Binder substitutions against peptide deformylase

The target was peptide deformylase from a Planctomycetota bacterium.

Target sequence: MEIRHYPDPVLRQSTEAVAAFDQALANLAAEMLRTMRAAEGLGLAAPQIGVSRRIAIVASSDKPGQETVLVNPELVAASGWEDQSEEGCLSFPGVYIRIGRFTSVRVRHQDLQGQTREMEAQGILARAVQHELDHLDGRLLVDRMSPVQRLAQRRRLRDLESRFDRRTAAV

Starting minibinder: GIRVVESEDGWKAALRDVDAFKEIVRENGLEPGKSLVLADREGKSVLLSLELDEDGKLTPSVIRLDREERREKLREAAEQAEAEQ

Structure prediction before any mutation:
């Protein structure tokens, strides 16, 4: 599957909660995992492949093959903060900005069989979780930019917009 | 004691957005070592806390509460306030 780039409207759609834990869900998760790995990402949300469902995958850079599928995730605790780390997004190639995030989060979610699980994440993994939860709520990297950051990124953002316009103009 | 502040959407924002957390702390005057409960009219709530770590850096904490957990935290805070008199 191709990763959808800003400003594709699918990235802004409200995600539907997953109600059925069936083969279609398993197939979606498998496709998301292949897509994330091929792009060497630390996270992917279903809207990024054109699917408005409340499912995401996160990975630690230290533990390849140990990705976590988060179905219907919600934060239940968060603590600490830092704003010195740069954050990128597979839907915004070439864009990196410093974004303040909690340094520790606890996530309640379901697995692919619908069982409730909790995950605790720290540091980079916590940042990845918060990034993917933004996607599931239709919130994007561009929404986190300060006015100064937006000005600094303006050419990259316009390039992405132009690429999208050219793709949609062929229809 | 712990103050309870009604907020229709603040409890969600505090969990998902560090900047929203900081604004809520500022608007409500939450001091290091103190806690605040943000709750909507349906009783969905979060406990917000600030602690200073050993480097003097503020350590925010946001924890989602159900009604029983909120009641317990408020009871504990009231008992601590009485003990300190």
């Amino acid at each position: 599957m191709e990763i959808r780039h800003y400003p594709d409207p699918v990235l802004r759609q409200s995600t539907e909660a997953v109600a059925a834990f069936d083969q279609a869900l398993a197939n979606l998760a498998a496709e998301m995992l292949r897509t994330m790995r091929a792009a060497e990402g630390l996270g992917l949300a279903a809207p990024q492949i054109g699917v408005s469902r409340r499912i995401a995958i996160v990975a630690s850079s230290d533990k390849p093959g140990q990705e976590t599928v988060l179905v219907n995730p919600e934060l239940v605790a968060a603590s600490g903060w830092e704003d010195q780390s740069e954050e990128g997004c597979l839907s915004f190639p070439g864009v990196y900005i410093r974004i303040g995030r909690f340094t520790s989060v606890r996530v309640r979610h379901q697995d692919l069989q619908g069982q409730t699980r909790e995950m605790e994440a720290q540091g980079i993994l916590a940042r990845a979780v918060q990034h993917e939860l933004d996607h599931l709520d239709g919130r994007l990297l561009v929404d986190r930019m300060s006015p100064v950051q937006r000005l600094a990124q303006r050419r990259r953002l316009r390039d992405l917009e132009s690429r999208f316009d050219r793709r949609t103009a062929a229809v | 004691g712990i103050r309870v502040v009604e907020s229709e959407d603040g409890w969600k924002a505090a969990l998902r957005d560090v900047d929203a957390f900081k604004e809520i702390v500022r608007e409500n005057g939450l001091e290091p070592g103190k806690s605040l409960v943000l709750a909507d009219r349906e009783g969905k709530s979060v406990l917000l806390s600030l602690e200073l770590d050993e480097d003097g850096k503020l350590t925010p904490s946001v924890i989602r509460l159900d009604r029983e957990e909120r009641r317990e935290k408020l009871r504990e805070a009231a008992e601590q306030a009485e003990a300190e008199q």

All structures and binding effects here are model predictions, and experiments might show something different.

Round 1 tried P60Q. The binder's strand residue P60 lay against target G80 and W81, with a backbone hydrogen bond to G80. The substitution was predicted to impair binding. Glutamine kept that bond and the W81 contact but lost the packing on G80, so despite small gains nearby, proline's compact ring probably fitted better.

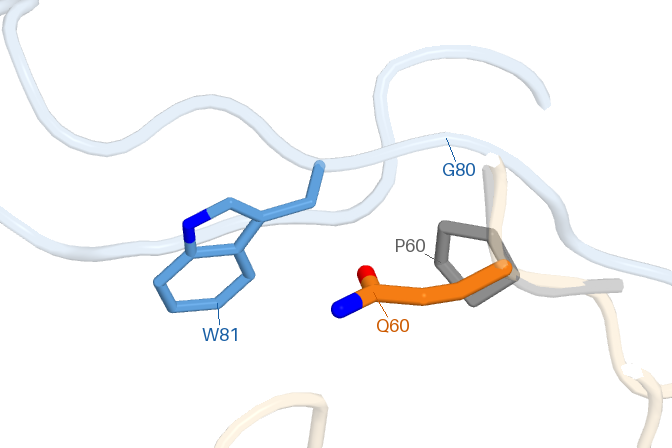
P60Q beside target G80 and W81, with the old side chain gray, the new one orange and target residues blue. In every panel, a dashed line is a polar contact in that particular model; the description keeps to bonds found in a majority of the models.

Round 2 made L58P in the same strand, where leucine only grazed target W81. Predicted binding was essentially unchanged. Proline made no lasting contact, suggesting that the leucine had contributed little.

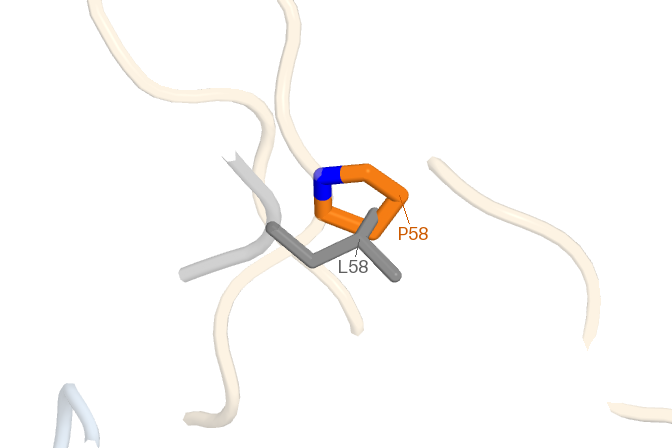
L58P, with no target residue close enough to be drawn.

In round 3, R16I replaced an arginine in the binder's first helix that formed a salt bridge with target D137. The predicted effect was strongly negative, and the variant could not be placed reliably. A branched hydrocarbon may be a poor match for this charged patch.

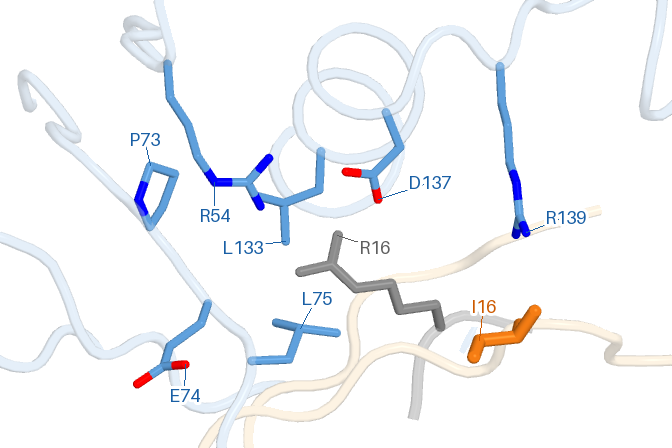
R16I laid onto the earlier design's pose, near target R54, E74, D137 and R139.

Round 4 combined R16E/V18N/T59S/P60F. Besides R16 and P60, this changed T59, which brushed target G80, and V18, which nestled against target W81, G100, R101 and F102. The set was predicted to destabilize the complex greatly, leaving no dependable pose. Glutamate near target D137 or a polar group among the aromatic rings could have hurt, but neither was tested alone.

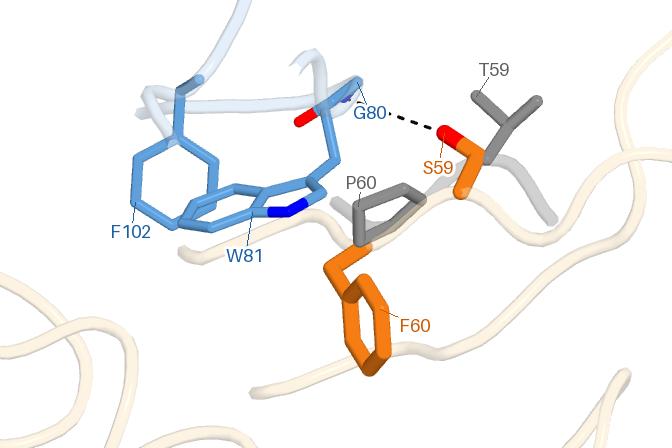
P60F and T59S with target G80, W81 and F102.

Round 5 tested A14L/P60N/S61V/R64Q. Binder A14 lightly touched target F102, and S61 skimmed A78 and S79. Binder R64 formed a salt bridge with target E74 and met V76 through both packing and a backbone hydrogen bond. Predicted binding was severely impaired, and the binder's position became uncertain. Losing the charge pair or the proline was a plausible cause.

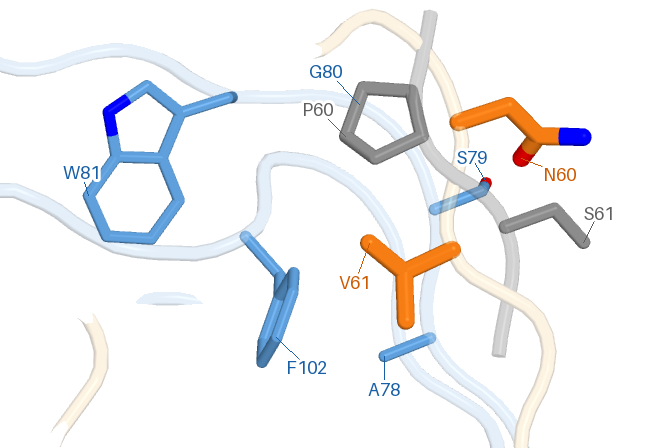
P60N and S61V with target A78, S79, G80, W81 and F102.

Round 6 brought L15Q/V18A/K22Q/P60F. Binder L15 rested on target L75 and A77, while K22, like V18 and P60, lay against target W81. The predicted effect was heavily negative, with no trustworthy arrangement of the chains. Several nonpolar contacts were altered at once, so no single substitution could be blamed.

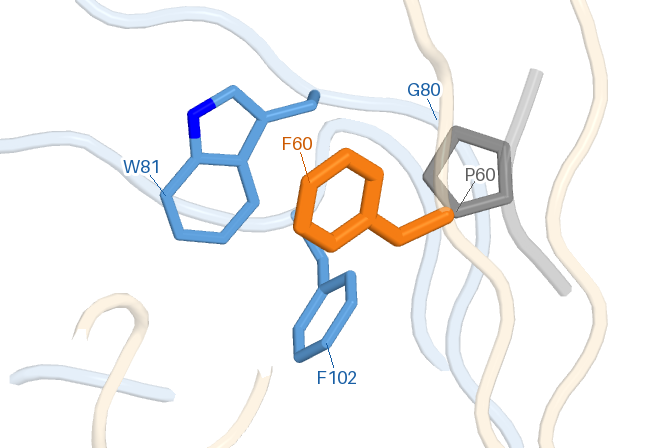
P60F beside target G80, W81 and F102.

Round 7 paired R16N/I63M, changing the arginine that bridged to target D137 and an isoleucine at the fringe of target V76 and A77. The pair was predicted to stabilize the complex and became the parent sequence. N16 made a backbone-mediated hydrogen bond to target R144, M63 settled on A77, and binder V62 gained contact with A78. Either substitution might have been responsible. The salt bridge was apparently dispensable, so its loss alone was unlikely to explain R16I.

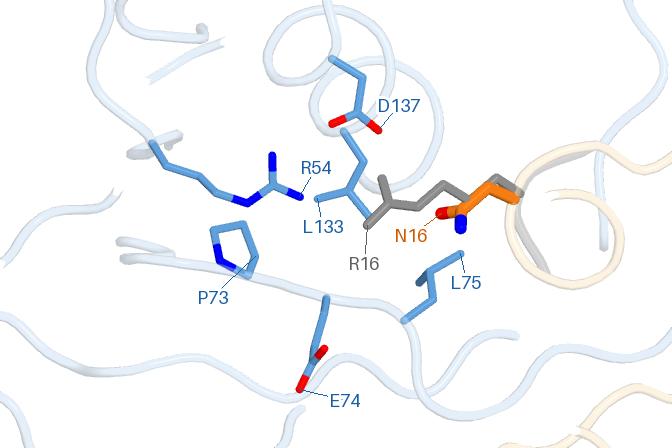
R16N near target R54, E74, L75 and D137.

Round 8 applied L15N/D17G/V62I/M63F. In the new parent sequence, L15 covered target L75, V76 and A77, D17 formed a salt bridge with target R144, and M63 touched A77. Binder V62 sat against target A78 and F102, sharing a backbone hydrogen bond with A78. The combination was predicted to destabilize the complex badly, and no credible pose emerged. Removing both a hydrophobic anchor and a charge pair may have been too costly.

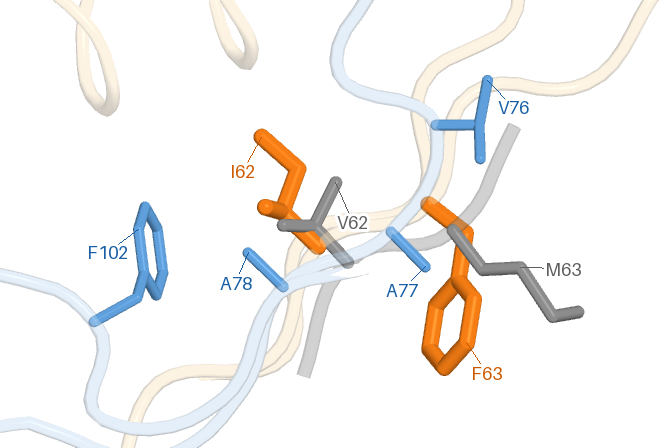
V62I and M63F with target V76, A77, A78 and F102.

Round 9 used V18A/M63S, shrinking the valine beside target W81 and F102 and the methionine on target A77. The predicted effect was neutral, so the parent sequence stayed. Binder A18 still touched target R101 and F102 and made a backbone-mediated hydrogen bond to W81, perhaps offsetting lost packing there and between binder P60 and target G80. Serine still reached A77.

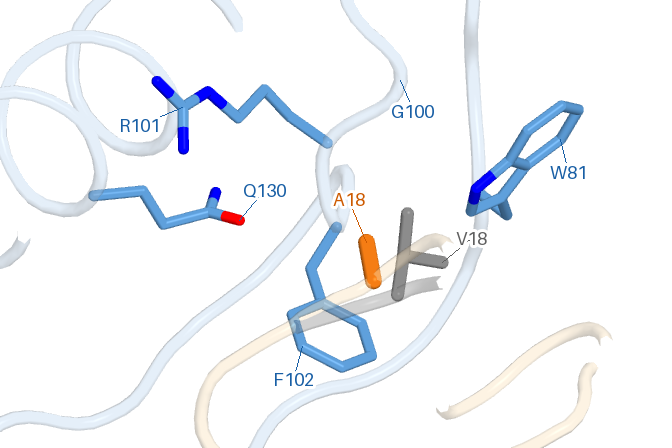
V18A with target W81, G100, R101 and F102.

In round 10, K22V replaced the lysine leaning on target W81. It made no appreciable difference to predicted binding and was not kept. Valine had no steady contact, but binder P60 picked up target F102, possibly compensating.

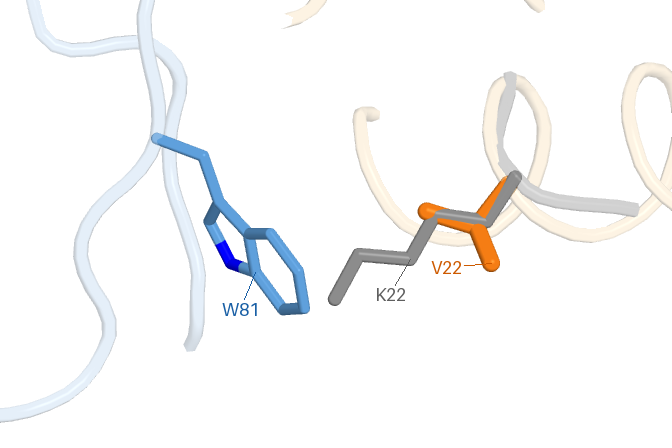
K22V beside target W81.

Round 11 tried V18F/P60Q/S61H/M63D, changing the binder residues on either side of target W81 and those along target A77 to S79. A large predicted loss of binding followed, with no reliable pose. P60Q alone had been less damaging in the earlier parent sequence, so crowding by phenylalanine or the new charge probably added to the harm.

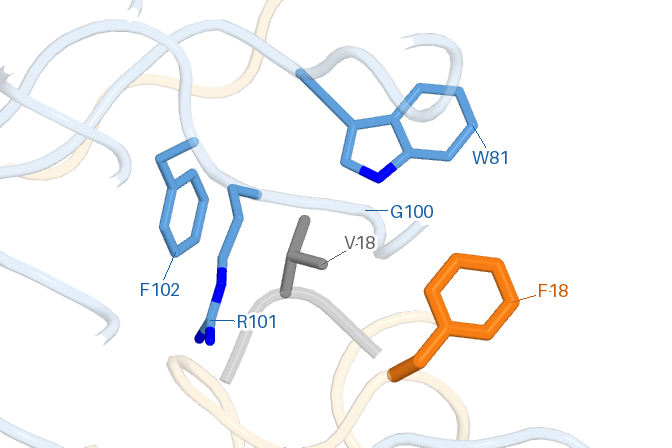
V18F laid onto the earlier design's pose, with target W81, G100, R101 and F102.

Round 12 made T59N, at a threonine only just touching target G80. This was predicted to improve binding and was carried forward. Asparagine made only glancing contact with target S79 and G80, which did not explain the gain.

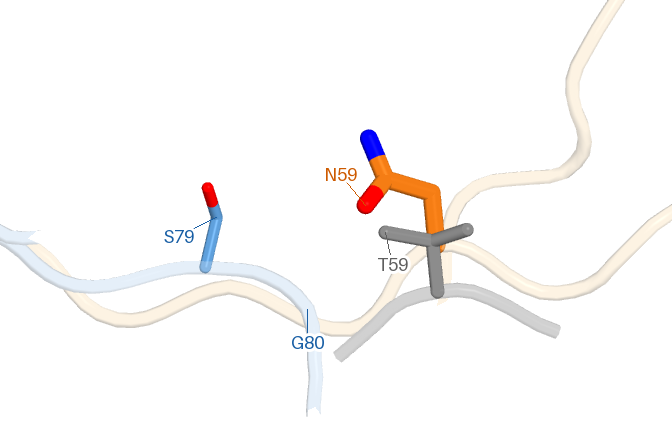
T59N beside target S79 and G80.

Round 13 tested P60D, at the proline against target G80 and W81. The complex was predicted to be sharply destabilized, and the binder had no convincing placement. Aspartate likely paid for bringing charge to the tryptophan and for giving up proline's rigidity. Every variant lacking this proline had fared worse, consistent with a need for the ring.

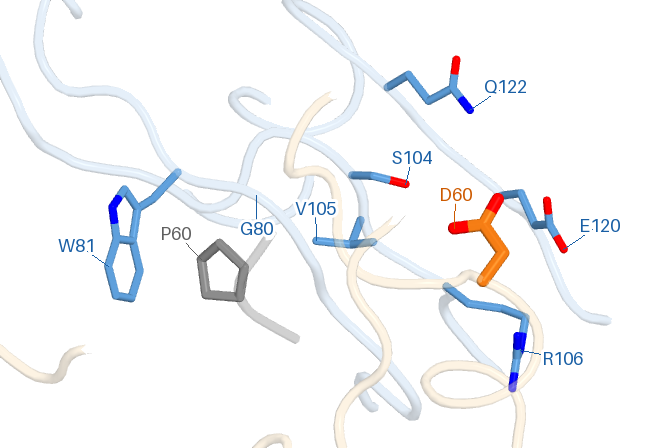
P60D laid onto the earlier design's pose, near target G80, W81, R106 and E120.

Round 14 combined F21M/D40N/S45A/V62I. Binder F21 contacted target W81 and F102, V62 contacted A78 and F102, and D40 and S45 had no regular target partners. The predicted effect was positive, making this the parent sequence. M21 retained only F102, I62 kept valine's contacts, and N40 and A45 stayed clear of the target, while binder S61 and M63 lost their packing. The contacts offered no clear explanation, though V62I was evidently tolerable here.

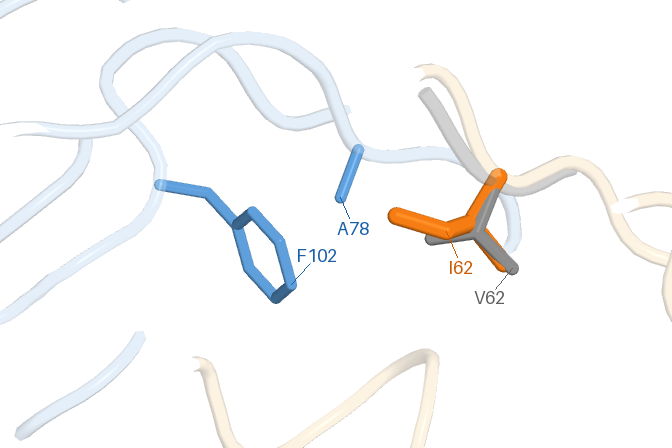
V62I with target A78 and F102.

Round 15 tried L15F, at the leucine spanning target L75, V76 and A77. It was predicted to impair binding severely. Phenylalanine kept those contacts and reached target A78, and binder S61 regained S79, so lost contact was not the explanation. The rigid ring may have fitted poorly, and since the sets with polar residues here also fared badly, leucine's shape and hydrophobicity may both have mattered.

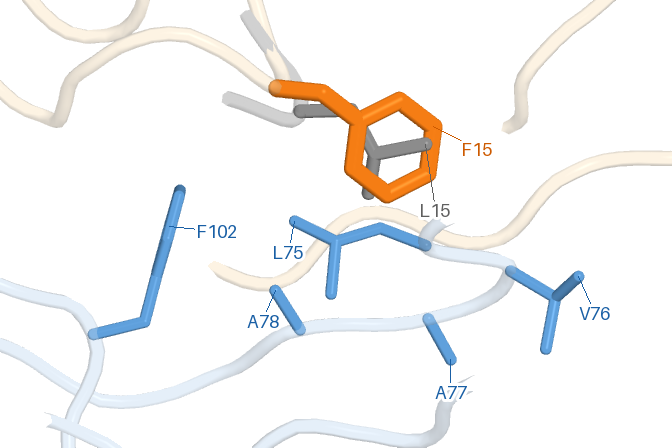
L15F with target L75, V76, A77, A78 and F102.

The best design came from round 14 and carried R16N/F21M/D40N/S45A/T59N/V62I/I63M. It was predicted to bind far better than the start, with a confidently modelled interface. In that model, binder N59 hydrogen-bonded to the backbone of target G80, and binder D17 paired with both R139 and R144.

Final minibinder: GIRVVESEDGWKAALNDVDAMKEIVRENGLEPGKSLVLANREGKAVLLSLELDEDGKLNPSIMRLDREERREKLREAAEQAEAEQ

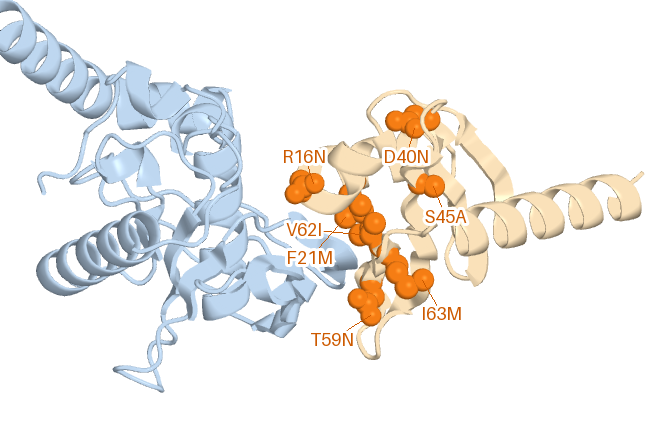
The final complex, with the target pale blue, the binder pale orange and side chains differing from the start as orange spheres.

Overall, the predictions favored a binder strand pairing through positions 60, 62 and 64 with the backbone of target G80, A78 and V76, with proline at 60 and valine or isoleucine at 62. They favored leucine at binder 15 over target L75 to A77, a small nonpolar residue at 18 near target W81 and F102, and asparagine at 59. Asparagine at 16 and methionine at 21 were supported only in combinations. Binder D17 and R64 complemented the target's arginines and E74, though neither was tested alone. Binder positions 22, 58 and 63 tolerated some change. The clearest things to avoid were phenylalanine at 15, isoleucine at 16 and replacing P60, especially with aspartate.